# Nanobody mutations against a DUF2594 family protein

Target, a DUF2594 family protein from Erwiniaceae: MSSAITTAQDVESLSKEVTCMKMLLACMLKSMGQVDAGKAILRMERQLSSLEEGEDKTQFTALLQQIKAAYLA

Starting nanobody (VHH): QVQLQESGGGLVQAGGSLRLSCVASGRIDSDWEMVWFRQAPGKERKFVAAIEDEETFYAESVKGRFTISRDNAKNTVHLQMNSLKPEDTAVYYCHSAHLRTLRTYWGKGTQVTVSS

Predicted starting complex, target first:
Amino acid sequence: MSSAITTAQDVESLSKEVTCMKMLLACMLKSMGQVDAGKAILRMERQLSSLEEGEDKTQFTALLQQIKAAYLA
Amino acid sequence: QVQLQESGGGLVQAGGSLRLSCVASGRIDSDWEMVWFRQAPGKERKFVAAIEDEETFYAESVKGRFTISRDNAKNTVHLQMNSLKPEDTAVYYCHSAHLRTLRTYWGKGTQVTVSS
């Protein structure tokens, strides 16, 4: 069977897909044990801290803080 | 509240060794991640080493030279720094995070200076 996963081609639909993926990530973190979810978040924070300063680091850090906030809510 | 206090910094010649310590005011156990960060003048704080439970993690620039360890009985984390280079010159910060609550705490830092 070929994969059923596709990617939207327009910005509006793609934006909705990204939002849905963020919501799913938060749900997955909430379904993990608290210690395991904390490890995942902190490990990603350390990886981002090692990135060279620039727009990518700023953007990825903001995304992670968004997911972290949704998980903690 | 956890308060963190670093010690062991100082001036050392390139190739030398230092051992940093971080003492926590409250109990630190396997539910706590302990991390060393460092900040060179004019730079952002960068990850150096972390210990989670029994797992250790190192920045690529320090692998094989630095060793992080934890003594839970003394609420202390150590950073053994060998084969020091001038590039290791920085203020070293102890950082802790509770794995369940994600509450974090920072020490005030200790200066490490490596002369050529």

The site was largely helical. Nanobody CDR3 covered a mostly hydrophobic patch of the target (Val35, Gly38, Ile41, Leu42, Tyr71, Leu72), while glutamates from CDR1 and CDR2 paired with target Arg43 and Arg46.

All structures, and all gains, losses and neutral effects, were computed rather than measured. Numbering is sequential along each chain. Mutations are always in the nanobody, and the parent sequence is the best design so far.

## Trial 1

Phe57Leu, Arg100Ser and Leu102Met came together. Phe57 had grazed target Arg43 and Arg46, Arg100 had rested on target Gln34 and Val35, and Leu102 had sat among target Gly38, Ile41, Leu42, Lys68, Tyr71 and Leu72. The calculation strongly disfavored the combination. No reliable pose emerged, and no single mutation could be blamed.

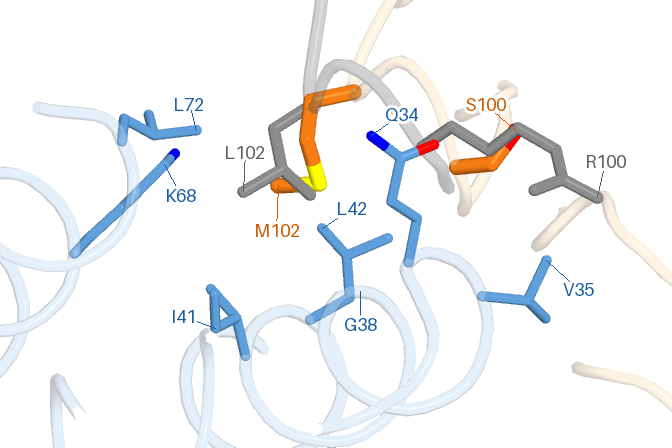
Leu102Met and Arg100Ser near target Gln34, Val35, Ile41 and Leu42, with old side chains gray, new ones orange and target residues blue. Only one of the repeated predictions is pictured each time, with dashes for its possible hydrogen bonds; a bond that most other predictions lack is treated as absent in the text.

## Trial 2

Val35Pro changed a CDR1 residue with no stable contact, Leu99Val one lying on target Val35 and Lys39, and Leu102Phe the occupant of the hydrophobic patch. Predicted affinity increased, and this became the parent sequence. Pro35 brushed target Arg46, Val99 met target Val35, Gly38 and Leu42, and Phe102 kept the leucine's partners. Closer hydrophobic packing may have helped, though the contributions could not be separated here.

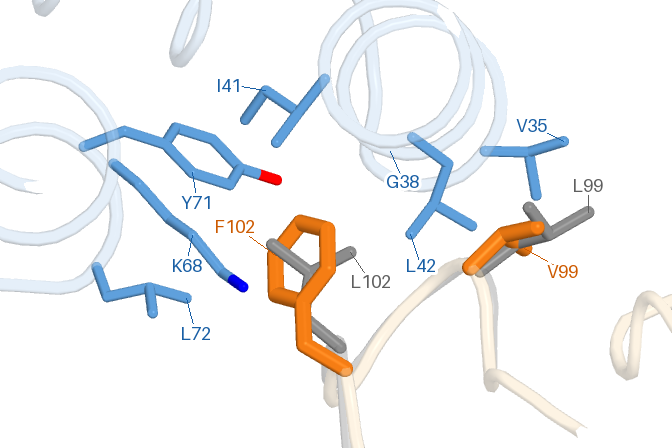
Leu102Phe and Leu99Val with target Val35, Gly38, Ile41, Leu42 and Tyr71.

## Trial 3

Glu52Tyr removed a CDR2 carboxylate that bridged target Arg43 and Arg46. The variant ranked worse and was dropped. Tyr52 lay against target Lys39 instead, and the lost charge pairing probably outweighed that contact.

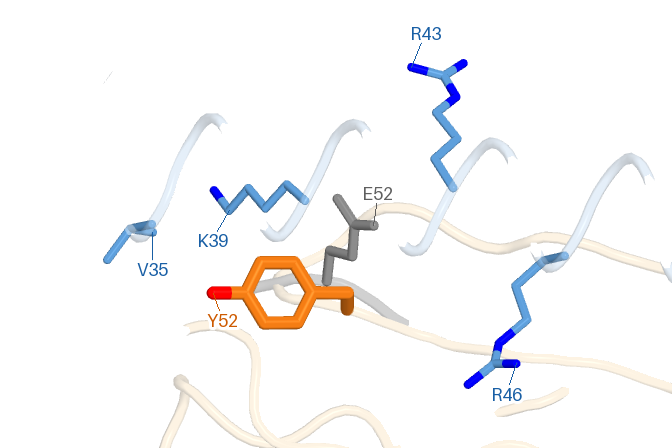
Glu52Tyr with target Lys39, Arg43 and Arg46.

## Trial 4

Phe57Tyr added a hydroxyl to a CDR2 ring resting on target Arg43. It was predicted to strengthen binding and was kept. Tyr57 retained the packing and hydrogen-bonded to that arginine, which plausibly more than repaid the loss of nanobody Glu55's salt bridge to it.

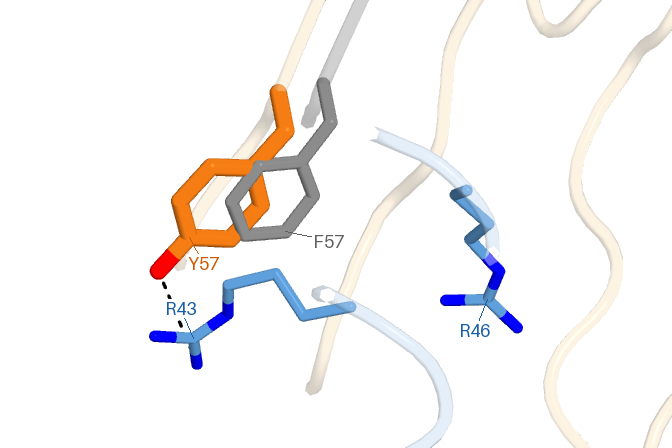
Phe57Tyr with target Arg43 and Arg46.

## Trial 5

Tyr57Asp exchanged the ring and its hydrogen bond to target Arg43 for a short acid. Predicted affinity decreased, so tyrosine stayed. Asp57 only skimmed target Arg43, Arg46 and Gln47, suggesting that a complementary charge was no substitute for the ring's packing.

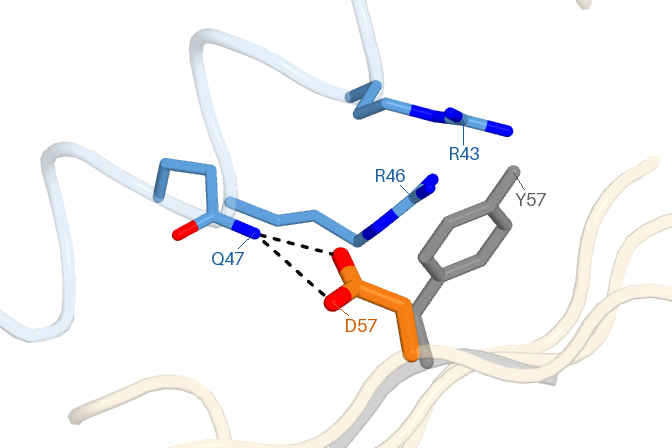
Tyr57Asp with target Arg43, Arg46 and Gln47.

## Trial 6

Val99Leu restored the original residue where valine touched target Val35, Gly38 and Leu42. The variant was predicted to bind far more weakly and was discarded. Leu99 met target Gly38 and Lys39 but neither hydrophobic side chain, and nanobody Glu33 lost its salt bridge to target Arg46. The compact valine apparently fitted this helix face better.

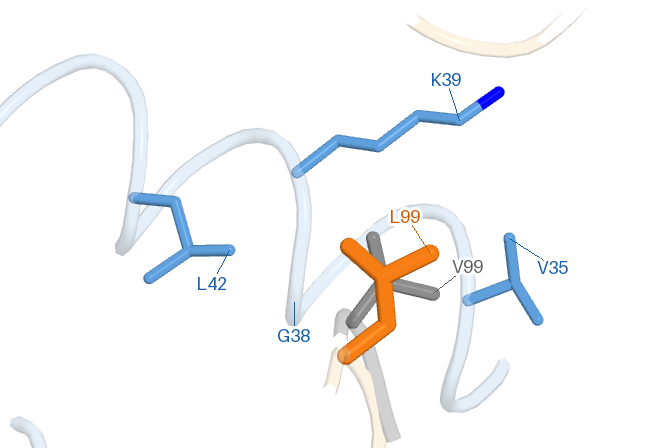
Val99Leu with target Val35, Gly38, Lys39 and Leu42.

## Trial 7

Phe102Val shrank the side chain spanning the target patch from Gly38 to Leu72. It ranked far worse, and the parent sequence stood. The complex could not be modelled with confidence; valine was presumably too short to fill the space.

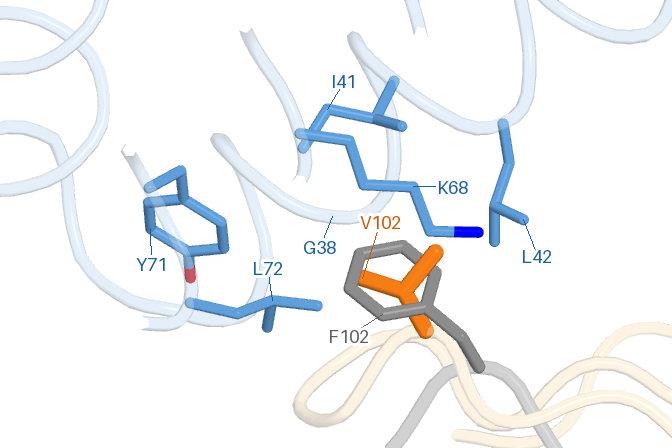
Phe102Val with target Gly38, Ile41, Leu42, Tyr71 and Leu72.

## Trial 8

Glu33Tyr, Glu52Ser and Tyr57Phe altered the arginine-facing surface. Glu33 had paired with target Arg46, Glu52 with both arginines, and Tyr57 had hydrogen-bonded to target Arg43. The set was heavily disfavored by the calculation and abandoned. There was no dependable pose, perhaps because these polar anchors all went at once.

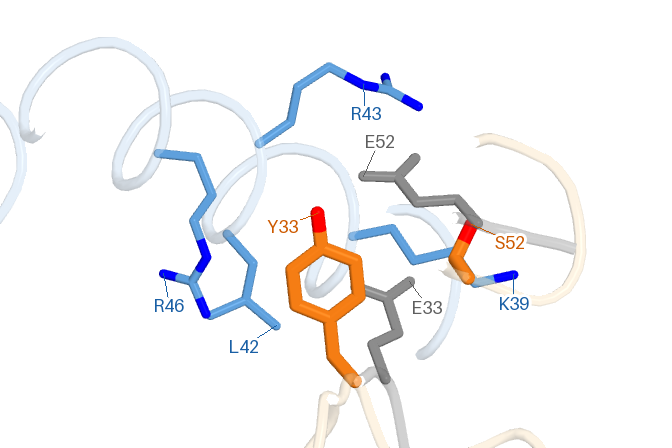
Glu33Tyr and Glu52Ser with target Lys39, Leu42, Arg43 and Arg46.

## Trial 9

Pro35Glu put an acid where proline leaned on target Arg46. Predicted affinity fell sharply, and proline was retained. Glu35 did form a salt bridge with that arginine, but nanobody Glu44 lost its bridge to target Lys57, and nanobody Phe47 its backbone hydrogen bond to target Ser49. The longer side chain may have unseated the framework.

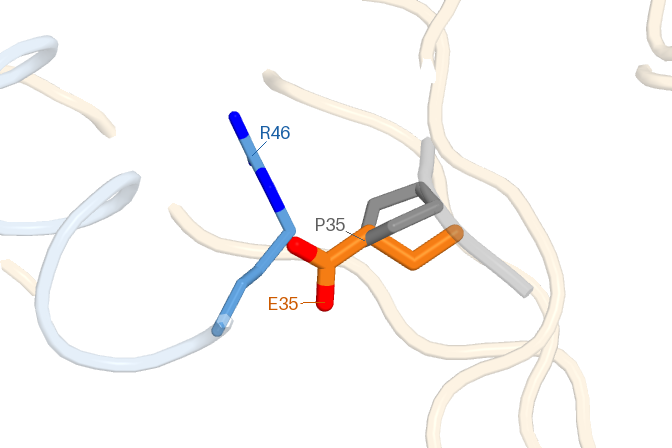
Pro35Glu with target Arg46.

## Trial 10

Glu33Pro replaced CDR1's salt-bridge partner for target Arg46. It was predicted to weaken binding and was not kept. Pro33 made no lasting contact. Nanobody Asp31 and Trp32 gained packing, but nanobody Asp53 lost its bridge to target Lys39 and Tyr57 its hydrogen bond, so a loop rearrangement may have compounded the missing charge.

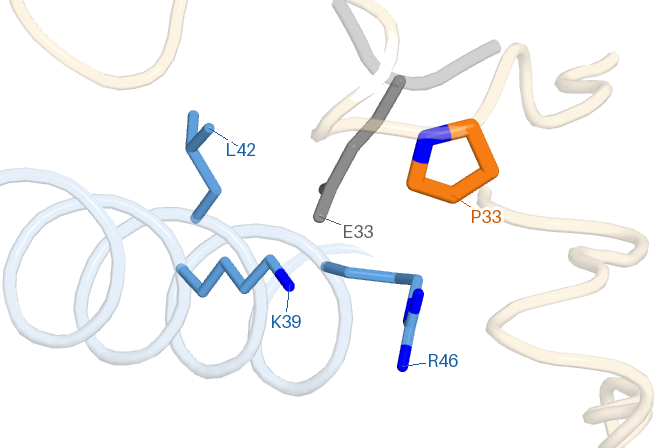
Glu33Pro with target Lys39, Leu42 and Arg46.

## Trial 11

Val99Phe enlarged the CDR3 residue lying on target Val35, Gly38 and Leu42. The calculation strongly disfavored it, leaving valine in place. Phe99 kept those partners and added target Lys39, while nanobody Pro35 came away from target Arg46. As with leucine, the extra bulk probably hindered close seating.

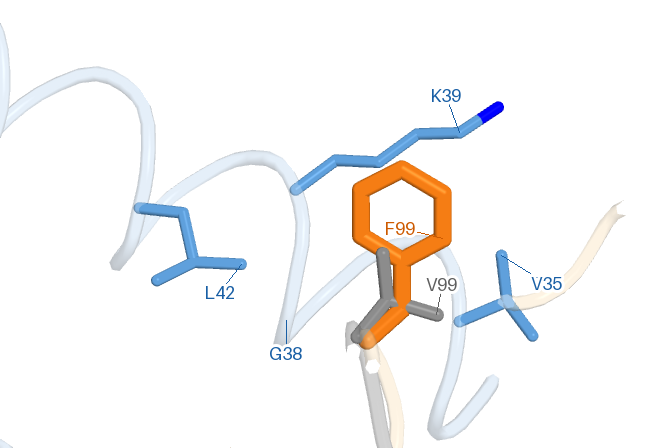
Val99Phe with target Val35, Gly38, Lys39 and Leu42.

## Trial 12

Ala97Asp introduced a charge where a CDR3 methyl group touched target Leu42. The design ranked much worse and was set aside. No credible pose was obtained. Burying a carboxylate against leucine would be costly, which may explain the result.

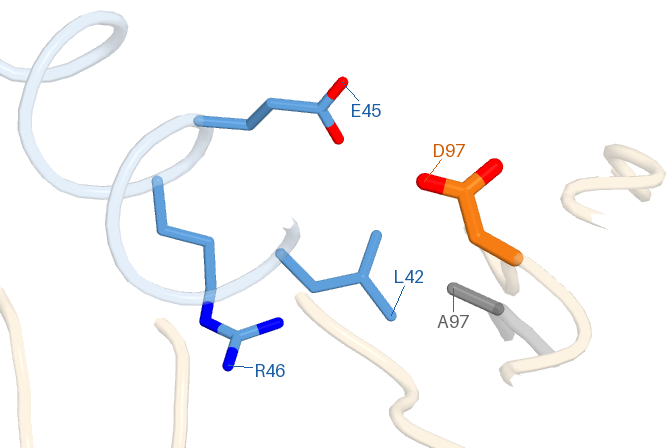
Ala97Asp with target Leu42, Glu45 and Arg46.

## Trial 13

Phe102Leu returned the starting residue to the position surrounded by target Gly38, Ile41, Leu42, Lys68, Tyr71 and Leu72. Predicted affinity decreased greatly, so phenylalanine remained. Leucine touched the same residues, but nanobody Tyr57 and Pro35 lost their arginine contacts. The ring may have filled the patch better and steadied the whole pose.

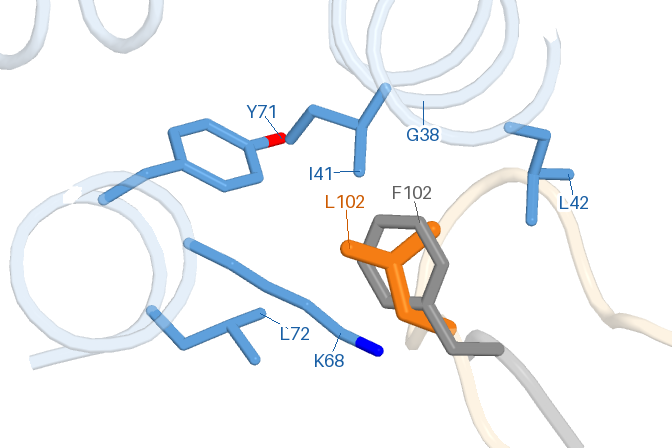
Phe102Leu with target Ile41, Leu42, Lys68, Tyr71 and Leu72.

## Trial 14

Ala50Ser added a hydroxyl to a small CDR2 residue against target Arg46. The variant was predicted to bind more tightly and became the parent sequence. Nanobody Ser50 kept that packing, while nanobody Glu52 lost its bridge to the same arginine. A small polar neighbor might suit the guanidinium, but the contacts did not explain the gain.

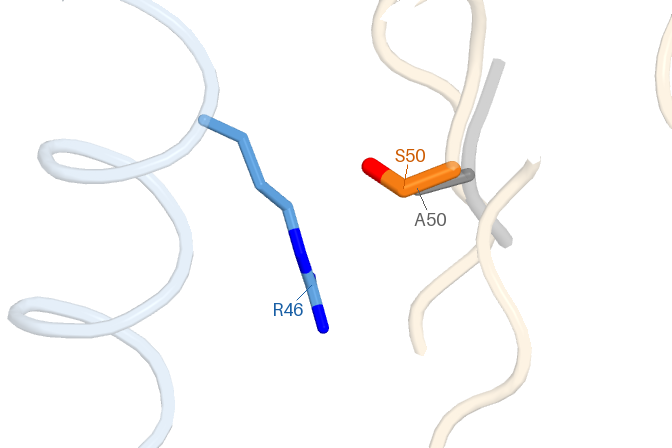
Ala50Ser with target Arg46.

## Trial 15

Tyr57Asp, Tyr58Phe and Phe102Tyr were combined. Tyr57 had held target Arg43, Tyr58 had grazed target Gln47, and Phe102 had occupied the hydrophobic patch. Together they ranked far worse and were rejected. Asp57 now bridged target Arg43 and hydrogen-bonded to Gln47, Phe58 remained marginal, and Tyr102 lacked the contact with target Tyr71. Asp57 had already been disfavored alone, and a hydroxyl in the patch may have added to the cost.

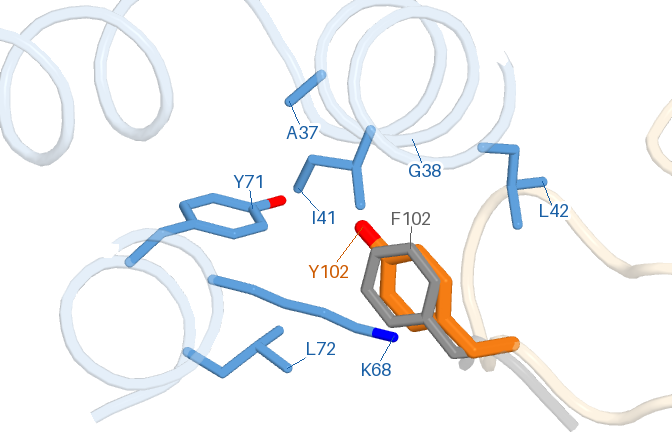
Phe102Tyr with target Ala37, Gly38, Ile41, Leu42, Tyr71 and Leu72.

## Trial 16

Ser50Asp, Tyr58Phe and Arg100Asn changed residues that respectively lay on target Arg46, brushed target Gln47, and hydrogen-bonded to target Gln34 while covering Val35. The trio was predicted to weaken binding greatly and went no further. Asp50 bridged target Arg46 and Phe58 changed little, but Asn100 only packed against target Gln34. Either a crowded charge or the shortened CDR3 side chain could have been responsible.

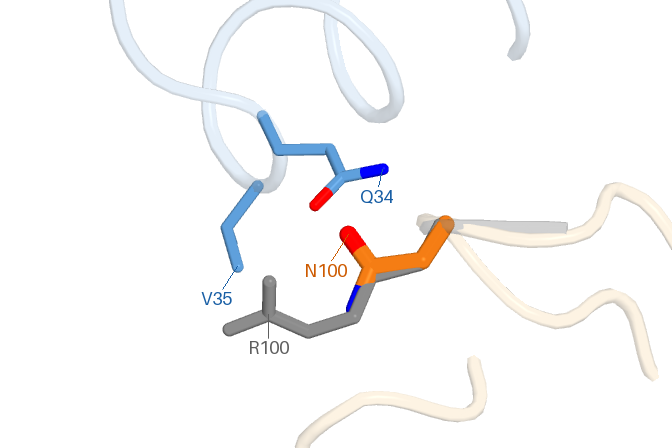
Arg100Asn with target Gln34 and Val35.

## Trial 17

Pro35Trp, Tyr57Trp and His98Leu replaced residues touching target Arg46, Arg43 and, marginally, Leu42, respectively. Predicted affinity dropped steeply, and the parent sequence was unchanged. The model gave no trustworthy pose. The tryptophans may have crowded the arginines, though neither was tested alone.

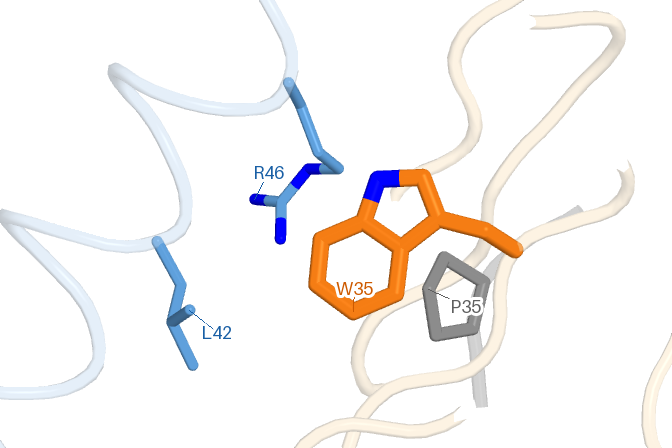
Pro35Trp with target Leu42 and Arg46.

## Trial 18

Pro35Lys placed a long cation where proline contacted target Arg46. It was strongly disfavored by the calculation and not adopted. Lys35 still packed there, but nanobody Glu33 lost its bridge to that arginine and Phe47 its backbone hydrogen bond. Since glutamate also fared badly, size or shape probably mattered more than the sign of the charge.

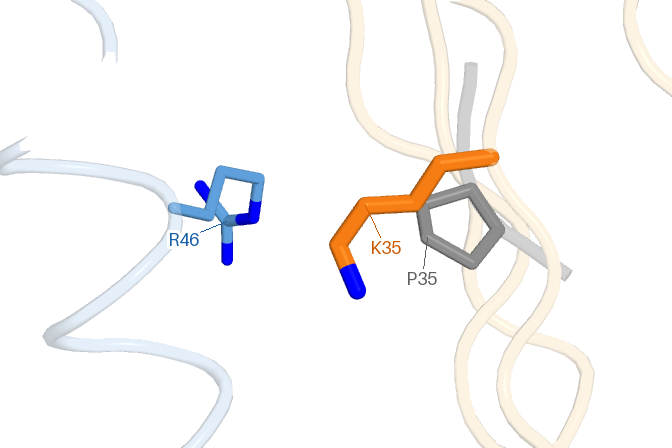
Pro35Lys with target Arg46.

## What the target wants

The best design, from trial 14, was: QVQLQESGGGLVQAGGSLRLSCVASGRIDSDWEMPWFRQAPGKERKFVASIEDEETYYAESVKGRFTISRDNAKNTVHLQMNSLKPEDTAVYYCHSAHVRTFRTYWGKGTQVTVSS

It carried Val35Pro, Ala50Ser, Phe57Tyr, Leu99Val and Leu102Phe and ranked far better than the start, with a moderately confident predicted interface.

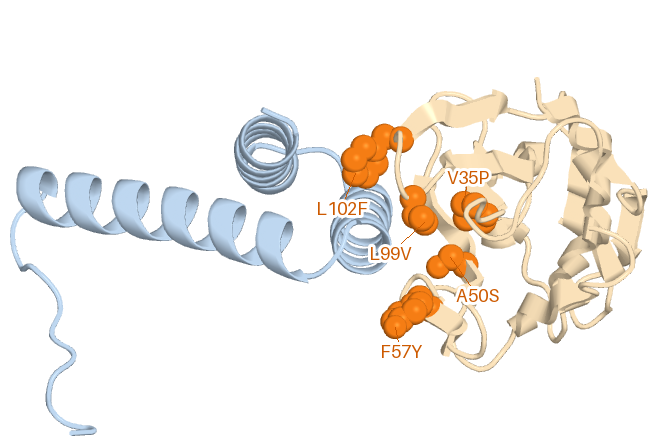
The final complex, with the target pale blue, the nanobody pale orange and side chains differing from the start as orange spheres.

On the hydrophobic patch, the predictions favored closely sized CDR3 side chains: phenylalanine at 102, compact valine at 99, and alanine rather than an acid at 97, against target Leu42. Nanobody Arg100 capped the edge at target Gln34, though it was never changed alone.

Around target Arg43 and Arg46, they favored nanobody glutamates at 33 and 52, tyrosine at 57 for packing and hydrogen bonding, and small neutral residues at 35 and 50, namely proline and serine. Untested supporting contacts joined nanobody Asp53 to target Lys39, nanobody Lys46 to target Glu52, and nanobody Phe47 to target Arg46, Ser49 and Ser50.

The predictions argued against enlarging nanobody position 99, shrinking 102, putting long charged side chains at 35, or removing the glutamates at 33 and 52. Adding further acids beside the arginines was never favored, even when a new salt bridge formed.